A nanobody on a bacterial lipoyl domain: working through the interface, replacement by replacement

The most distinctive residue at this site is a tryptophan, the only one in the target chain. It sits on a strand beside a loop of small and greasy residues. Close by are a second loop, which ends in a proline, and several glutamates. A binder here has to satisfy both greasy and acidic ground. The target is a bacterial lipoyl domain-containing protein; lipoyl domains typically carry a lipoyl group on a lysine and shuttle it between enzyme active sites.

Structures and effects alike are computed here: each effect rests on a structure prediction model's interface score, and no experiment has confirmed any of them.

Target sequence: MDVTVHGDLLGDEEEAELTAWLVADGTAVESGQPIAELETGKASVEFTAPAAGTLSILVGAGEVVAADTVVARLA
Starting nanobody: QVQLQESGGGLVQAGGSLRLSCAASGSILSDYVTTWYRQAPGKQREWVATMLKSGKLFYASSVEGRFTLSRDNAKNTVYLQMNSLKPEDTAVYYCNLLIRDVGYWGQGTQVTVSS

Folding the sequences together gives this model.
């Protein structure tokens, strides 16, 4: 399952910085568990896991991501 | 080298309360994301609650309204206050501290809730 930064998370902004992961790569996570922090030009936003699964990180902390970017996978 | 120690587990009757502690040494606790997990025999490890560095709190739906995280910066300790305990809360509880992609785990503390 792809973990995607959907545009509604970004509000009016076209992109955000993925400032931190809140769990280590390879961690089993649950739906609603916070897994990453994003920073837009307006706000800091917590990204929560959309489902349970083992997280495989694809985009490192410090990277700028646009809406609809796949940042991780859940298996 | 970060070291952490969970404590406060024990045997309690259903409806009772316990407070777990996660004490860190070697670094300032407010620099970490703190996550509590639990694992019952024969089950996968389950997320319980997360405290962000900012102090923002998240809870698994199974514990929301019954469990409360807090932090004492002077003691470098995070607490998990567990109220209205149920037999299904019986597990080994683990504290995880994460900084810059490195996670630290304690040995766990046993919580047993009898009916």
């Amino acid at each position: 399952m792809d973990v995607t930064v959907h545009g509604d998370l970004l509000g009016d902004e076209e992109e955000a910085e993925l400032t931190a992961w809140l769990v280590a790569d390879g961690t089993a996570v649950e739906s609603g568990q916070p897994i990453a922090e994003l920073e837009t030009g307006k706000a800091s936003v917590e990204f929560t896991a959309p489902a349970a699964g083992t997280l495989s990180i694809l985009v490192g902390a410090g990277e700028v991501v646009a809406a609809d970017t796949v940042v991780a996978r859940l298996a | 080298q970060v070291q952490l120690q969970e404590s406060g587990g024990g045997l309690v009757q259903a409806g009772g309360s316990l407070r777990l502690s996660c004490a860190a040494s070697g670094s300032i606790l407010s620099d970490y994301v703190t996550t509590w997990y639990r694992q019952a025999p024969g089950k996968q490890r389950e997320w319980v609650a997360t405290m962000l560095k900012s102090g923002k709190l998240f809870y698994a739906s199974s514990v929301e309204g019954r469990f409360t995280l807090s932090r004492d910066n002077a003691k470098n300790t995070v607490y998990l206050q567990m109220n209205s305990l149920k037999p299904e809360d019986t597990a080994v509880y683990y504290c995880n501290l994460l900084i810059r992609d490195v996670g630290y785990w304690g040995q766990g503390t046993q919580v047993t809730v009898s009916s």

Numbering simply counts along each chain, so the nanobody's numbers are not those of a standard antibody scheme. On the target, the tryptophan is W21, the greasy loop holds L22, V23 and A24, the second loop runs from E30 to P34, and E37 and E46 lie on strands.

In the starting model, the nanobody's L98, in CDR3, rests on target L22 and V23. Its CDR2 supplies T50 against P34, L52 against L22 and E46, F58 against P34 and E46, and K56, which forms a salt bridge with E46. From the framework, W47 covers E30, G32, Q33 and P34, while Y37 hydrogen-bonds to Q33. The nanobody's own E46 lies near target E30, two like charges close together. This design is the first current lead, and each round changes whichever design leads at that point.

What happens when T50R, F58L and L98A are made together, two in CDR2 and one in CDR3? The result is a far poorer predicted binder, and the starting design stays in the lead. T50 and F58 both sit against target P34, and L98 covers L22 and V23. The model finds no placement for the variant that can be trusted, so there are no new contacts to read. Cutting leucine down to alanine probably gives up greasy surface, but the three replacements cannot be told apart.

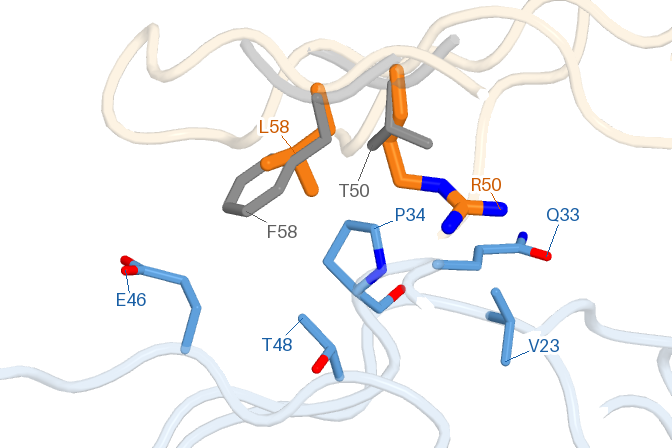
The replacements F58L and T50R near target V23, Q33, P34, E46 and T48, with the old side chains in gray, the new ones in orange and the target's residues in blue, the variant being laid onto the earlier design's pose. Each close-up shows one of several predicted models, with close polar atoms joined by dashes; the description keeps to bonds found in a majority of the models.

Does a different trio, V33W in CDR1, K56H in CDR2 and L98I in CDR3, do any better? Predicted binding is much weaker, and the lead does not change. V33 only grazes target L22, K56 holds its salt bridge to E46, and L98 lies on L22 and V23. Again the variant has no reliable pose. Histidine is a less dependable positive charge than lysine, which may matter beside a glutamate, yet nothing here separates that from the other two replacements.

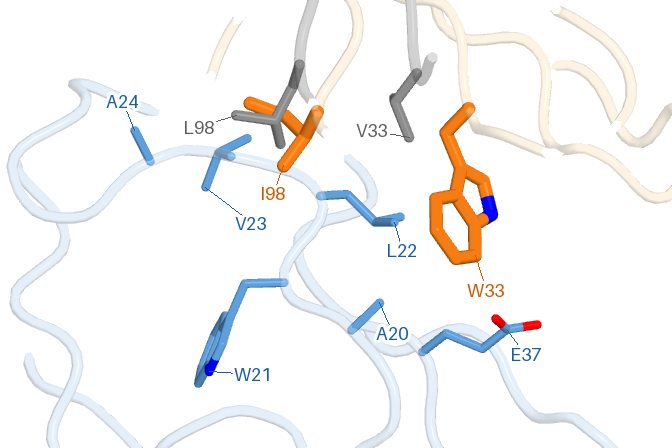
L98I and V33W, shown with target residues A20, W21, L22, V23, A24 and E37.

Now a single replacement in CDR2: can T50P serve at this position? The modelled interface deteriorates, so T50 stays. The proline still packs against target P34, as threonine does. Elsewhere V33 now rests on L22, K53 on A20, and S54 hydrogen-bonds to E37, while W47 loses G32. The contact tally therefore does not explain the drop; proline's stiffness and lack of a hydroxyl are possible reasons.

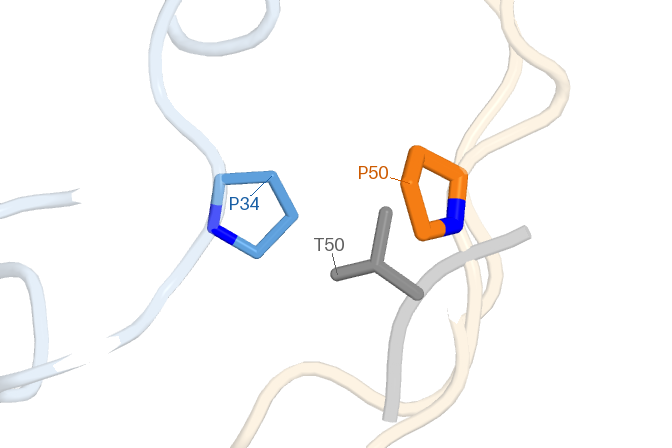
T50P beside target P34.

What if the aromatic ring at position 58 of CDR2 gives way to a small polar side chain, F58N? This is a poorer predicted binder, and F58 is kept. The phenylalanine packs on both P34 and E46 of the target; the asparagine keeps only P34. V33 picks up contact with L22, which does not make up the difference. Asparagine is smaller and more polar, so it likely covers less of this surface.

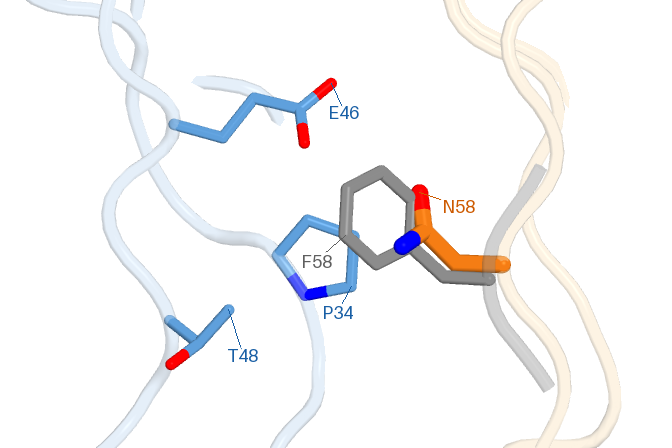
F58N, drawn with target P34, E46 and T48.

In CDR3, how does an aromatic side chain with a hydroxyl, L98Y, compare with the leucine? The modelled interaction gets stronger, and L98Y becomes the current lead. Leucine covers L22 and V23; tyrosine covers those two and A24 as well. In CDR2, L52 moves its packing from L22 to P34. A plausible reason is tyrosine's larger, aromatic surface, which can lie over more of the greasy loop.

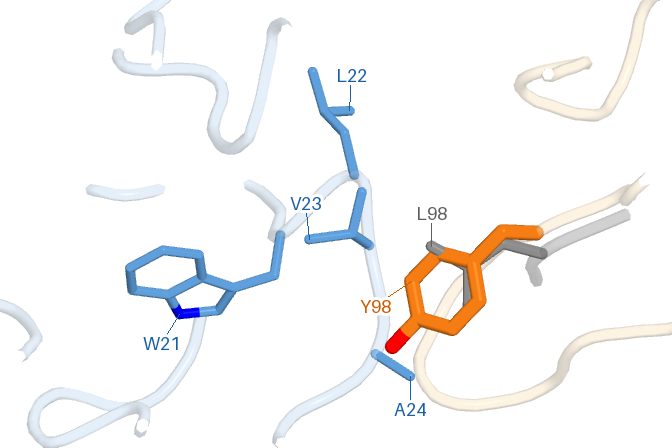
L98Y among target W21, L22, V23 and A24.

With target E46 so near, would a positive charge at position 58 pay off, as in F58K? Predicted binding is weaker, and the lead keeps F58. In this lead the phenylalanine packs on P34, E46 and T48, whereas the lysine retains only P34 and forms no salt bridge with E46. K53 does gain a salt bridge with E37, and the side chain of Y98 a hydrogen bond to the backbone of A24, but W47 loses its backbone hydrogen bond to E30. The lost aromatic surface probably outweighs the added charge.

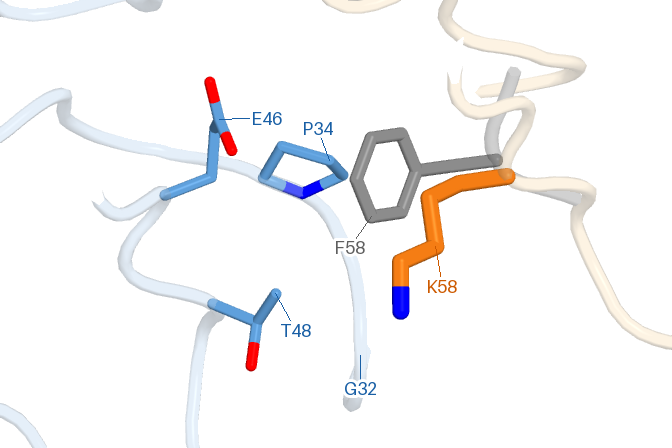
F58K with target G32, P34, E46 and T48 around it.

Can the new tyrosine be exchanged for a long, charged side chain, Y98K? The modelled interface deteriorates badly, and Y98 remains. All packing on L22, V23 and A24 goes; in its place the lysine side chain hydrogen-bonds to the backbone of W21. K53 gains a salt bridge with E37, yet Y37 loses its hydrogen bond to Q33, and W47 loses both its backbone bond to E30 and its packing on G32. A charged, flexible chain seems a poor match for a greasy loop.

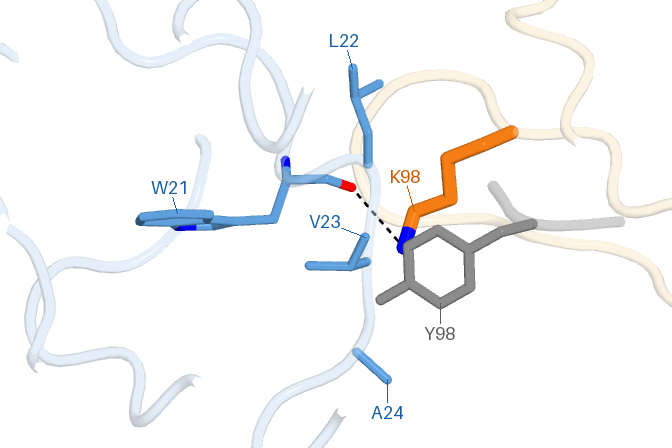
Y98K facing target W21, L22, V23 and A24.

What does a negative charge in CDR1 do, with T35D? It gives a poorer predicted binder, so T35 stays in the lead. Neither side chain does much directly: threonine brushes Q33 and aspartate brushes L22. The change that shows is at W47, whose backbone hydrogen bond to E30 disappears. An extra negative charge near a surface with several glutamates is a likely cause, though the contacts are too slight to settle it.

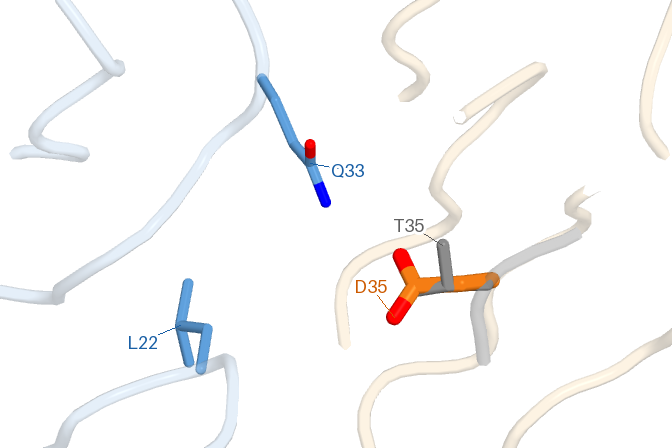
T35D close to target L22 and Q33.

Is a different aromatic ring acceptable in CDR3, as in Y98H? The modelled interaction gets weaker, and the tyrosine is kept. This is instructive, because histidine holds on to L22, V23 and A24 and its side chain adds a hydrogen bond to the backbone of W21. The contacts alone would not predict a loss. Histidine's smaller, more polar ring may simply suit the greasy patch less well.

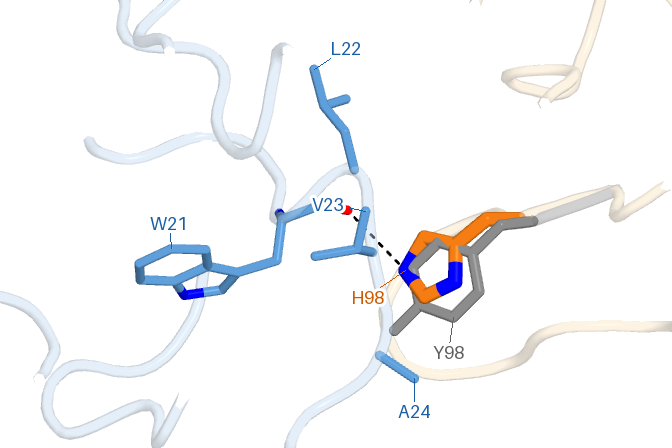
Y98H alongside target W21, L22, V23 and A24.

What remains at position 50 if the side chain is removed altogether, T50G? Predicted binding is far weaker, and T50 stays put. The threonine's packing on P34 has no counterpart to compare, since the model offers no dependable pose for the variant. Glycine has no side chain to place against the proline and makes the backbone more flexible; either could contribute.

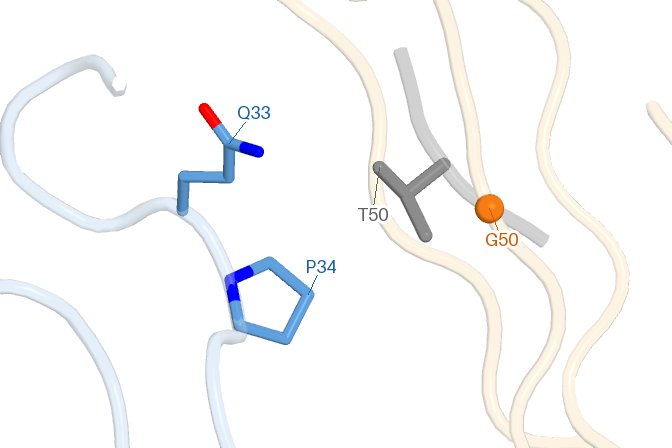
T50G by target Q33 and P34.

Would the same removal be as costly two residues along, in L52G? There is no real change in predicted binding, and the lead stands as it is. Leucine packs on P34 and E46, while glycine only grazes E46. W47 loses its backbone hydrogen bond to E30 and K56 its salt bridge with E46. In return, the backbone of K53 hydrogen-bonds to E46, and the side chain of Y98 to the backbone of A24. These gains may offset the losses.

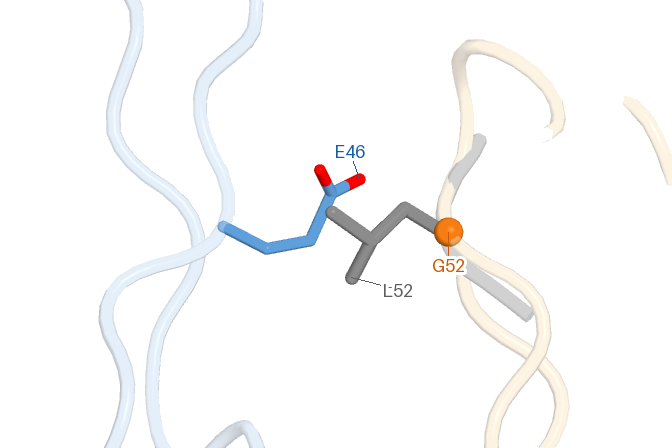
L52G near target E46, with the old binder laid onto the new pose.

If position 52 can be emptied, can it also be filled, with L52F? Once more the modelled interface is about level with the lead, which is retained. Phenylalanine reaches further than leucine, packing on L22, P34, E37 and E46. K53 forms a salt bridge with E37 and the Y98 side chain hydrogen-bonds to the backbone of A24. Against that, Y98 no longer packs on A24 and W47 loses its backbone bond to E30. The larger ring probably gains surface here at the cost of contacts elsewhere.

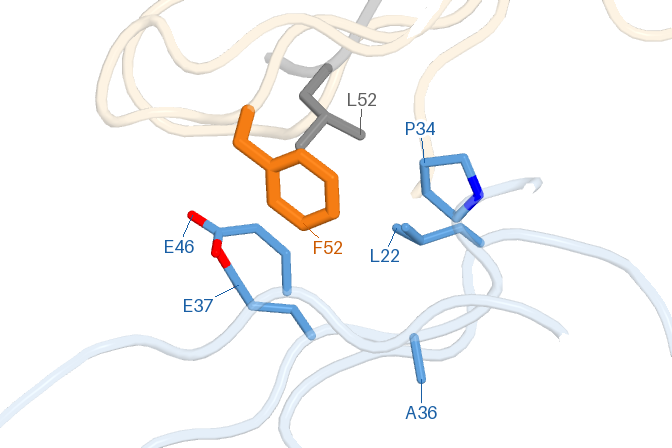
L52F with target L22, P34, A36, E37 and E46.

How does a joint change at three contact positions fare: T50Y and L52D in CDR2, with Y98T in CDR3? This is a far poorer predicted binder, and none of it is carried forward. The lead has T50 on P34, L52 on P34 and E46, and Y98 on L22, V23 and A24; the variant has no pose that can be relied on. Aspartate would put a negative charge near target E46, a likely source of repulsion, but the blame cannot be divided among the three.

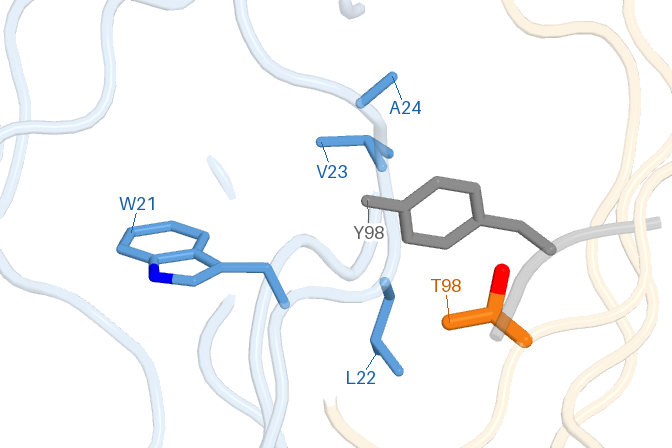
Y98T, with target W21, L22, V23 and A24.

Could a large aromatic side chain at position 50 make more of the proline, as in T50F? The modelled interface deteriorates sharply, and T50 holds its place. Threonine's modest contact with P34 is replaced by a model with no trustworthy placement. Phenylalanine is much bulkier than threonine, so crowding is a reasonable guess.

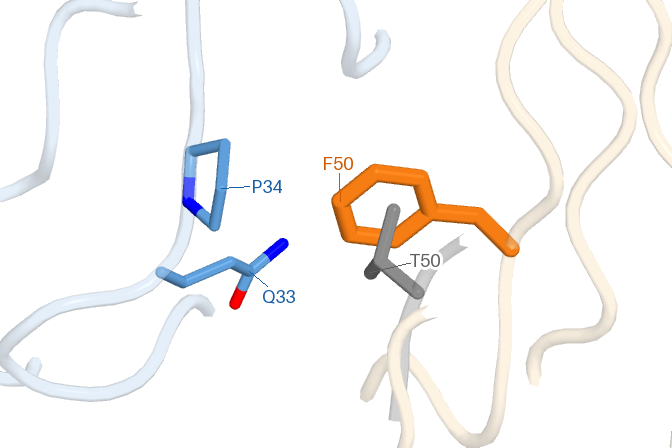
T50F next to target Q33 and P34.

Back in CDR3, does arginine, long and positively charged, work as Y98R? Predicted binding is weaker, and Y98 stays. Arginine keeps the packing on L22, V23 and A24, and its side chain hydrogen-bonds to the backbone of W21; Q44 also comes to rest on A28. Nothing in that list accounts for the loss. One possibility is the cost of burying a charge against greasy residues.

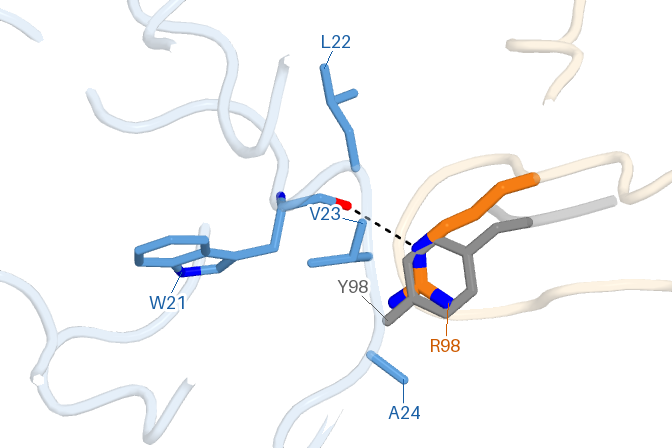
Y98R over target W21, L22, V23 and A24.

And a compact, rigid side chain at the same place, Y98P? The modelled interaction gets weaker, so the tyrosine is retained. Of L22, V23 and A24, proline keeps only L22, and F58 loses its contact with T48. Proline is smaller and has no aromatic ring, which fits the shrinking coverage.

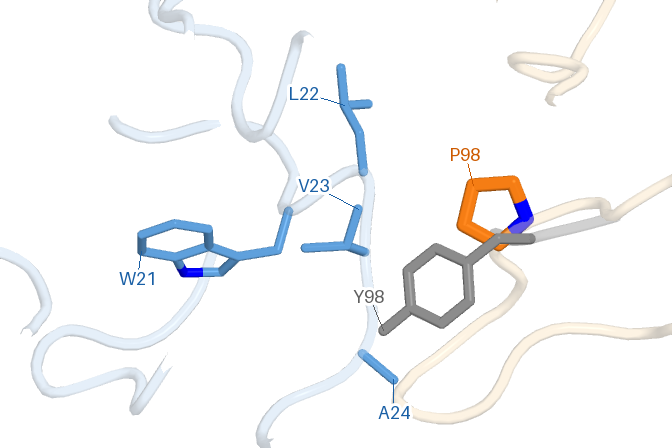
Y98P and target W21, L22, V23 and A24.

Further along CDR3, what does G103E bring, at a glycine with no steady contact with the target? It is a better predicted binder, and it becomes the current lead. The glutamate only skims A24 and T27. Contacts that thin do not explain the gain, though this side chain can at least reach target residues that glycine cannot.

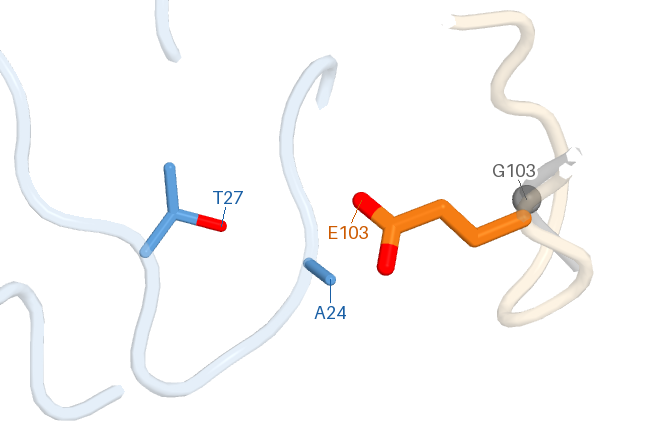
G103E near target A24 and T27.

Valine is close to threonine in size but has no hydroxyl; is T50V tolerated? Predicted binding is much weaker, and the lead keeps its threonine. Valine has no steady contact with the target, so the packing on P34 is gone. W47 also loses G32, L52 loses P34 and F58 loses T48, while Y98 gains W21. As the two side chains are so alike in size, the missing hydroxyl is a natural suspect, although the lead shows no hydrogen bond from it to the target.

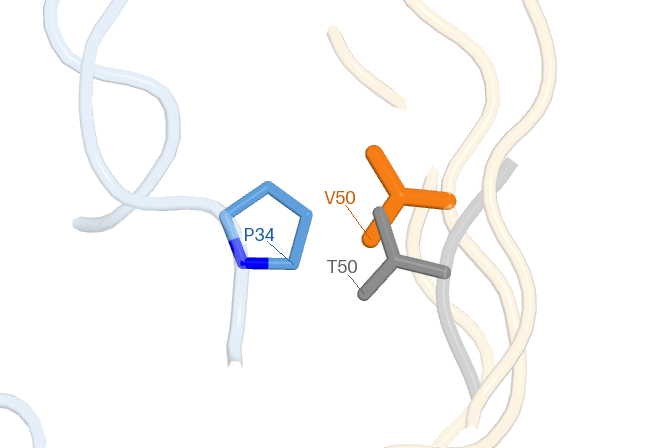
T50V at target P34.

What follows from three modest replacements at once: V33A in CDR1, L52V in CDR2 and V102T in CDR3? The modelled interface improves, and the trio is adopted. A33 still packs on L22, V52 still packs on P34 and E46, and T102, like V102 before it, has no steady contact. Elsewhere Y98 adds W21 and E103 now packs on A24, though K56 no longer packs on E46. Smaller side chains at 33 and 52 may let the loops settle more closely, but the gain belongs to the set, not to any one member.

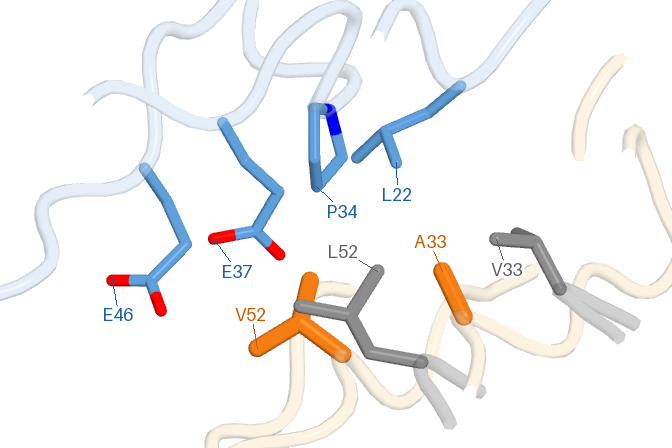
L52V and V33A with target L22, P34, E37 and E46.

That last variant is the best design overall, a far better predicted binder than the starting nanobody, with a confidently modelled interface. It carries L98Y, G103E, V33A, L52V and V102T.

Final sequence: QVQLQESGGGLVQAGGSLRLSCAASGSILSDYATTWYRQAPGKQREWVATMVKSGKLFYASSVEGRFTLSRDNAKNTVYLQMNSLKPEDTAVYYCNLYIRDTEYWGQGTQVTVSS

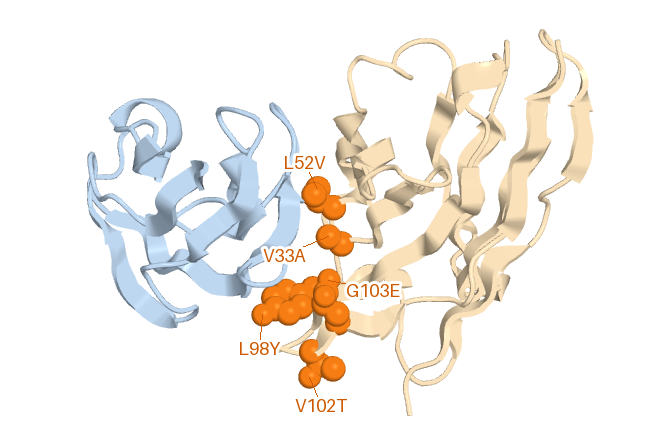
The whole final complex, with the target in pale blue, the binder in pale orange and the side chains that differ from the start as orange spheres.

What, then, does this target want from a binder? Over the greasy patch of W21, L22, V23 and A24, the predictions favor tyrosine at position 98. Lysine, arginine, histidine and proline all fall short when tried alone, even where a hydrogen bond to the backbone of W21 is gained. Polar or charged substitutes are best avoided there, and a longer contact list is no guarantee.

Against P34, the predictions favor threonine at position 50. Proline, glycine, phenylalanine and valine each do worse by themselves, so neither bulk, nor an empty space, nor a greasy match in size replaces it. Its small size together with its hydroxyl may be what counts. Next to it, position 58 wants the broad aromatic surface of phenylalanine across P34, E46 and T48; asparagine and lysine both cover less.

Position 52 is more forgiving. Glycine and phenylalanine leave the prediction about level, and valine belongs to a successful trio. Aspartate appears only in a failed trio, so a warning against negative charge there is sensible but unproven. Alanine at 33 likewise has support only as part of a set.

Charge needs care on this acidic surface. T35D is unfavorable, yet G103E is favorable near A24 and T27, so location matters more than a blanket rule. In the final model S54 hydrogen-bonds to target E46, while the framework's W47 still covers E30, G32, Q33 and P34, and Y37 still hydrogen-bonds to Q33. Neither framework residue is ever replaced, so keeping both is the cautious choice. The nanobody's own E46 still sits near target E30, a like-charge pairing that remains untested.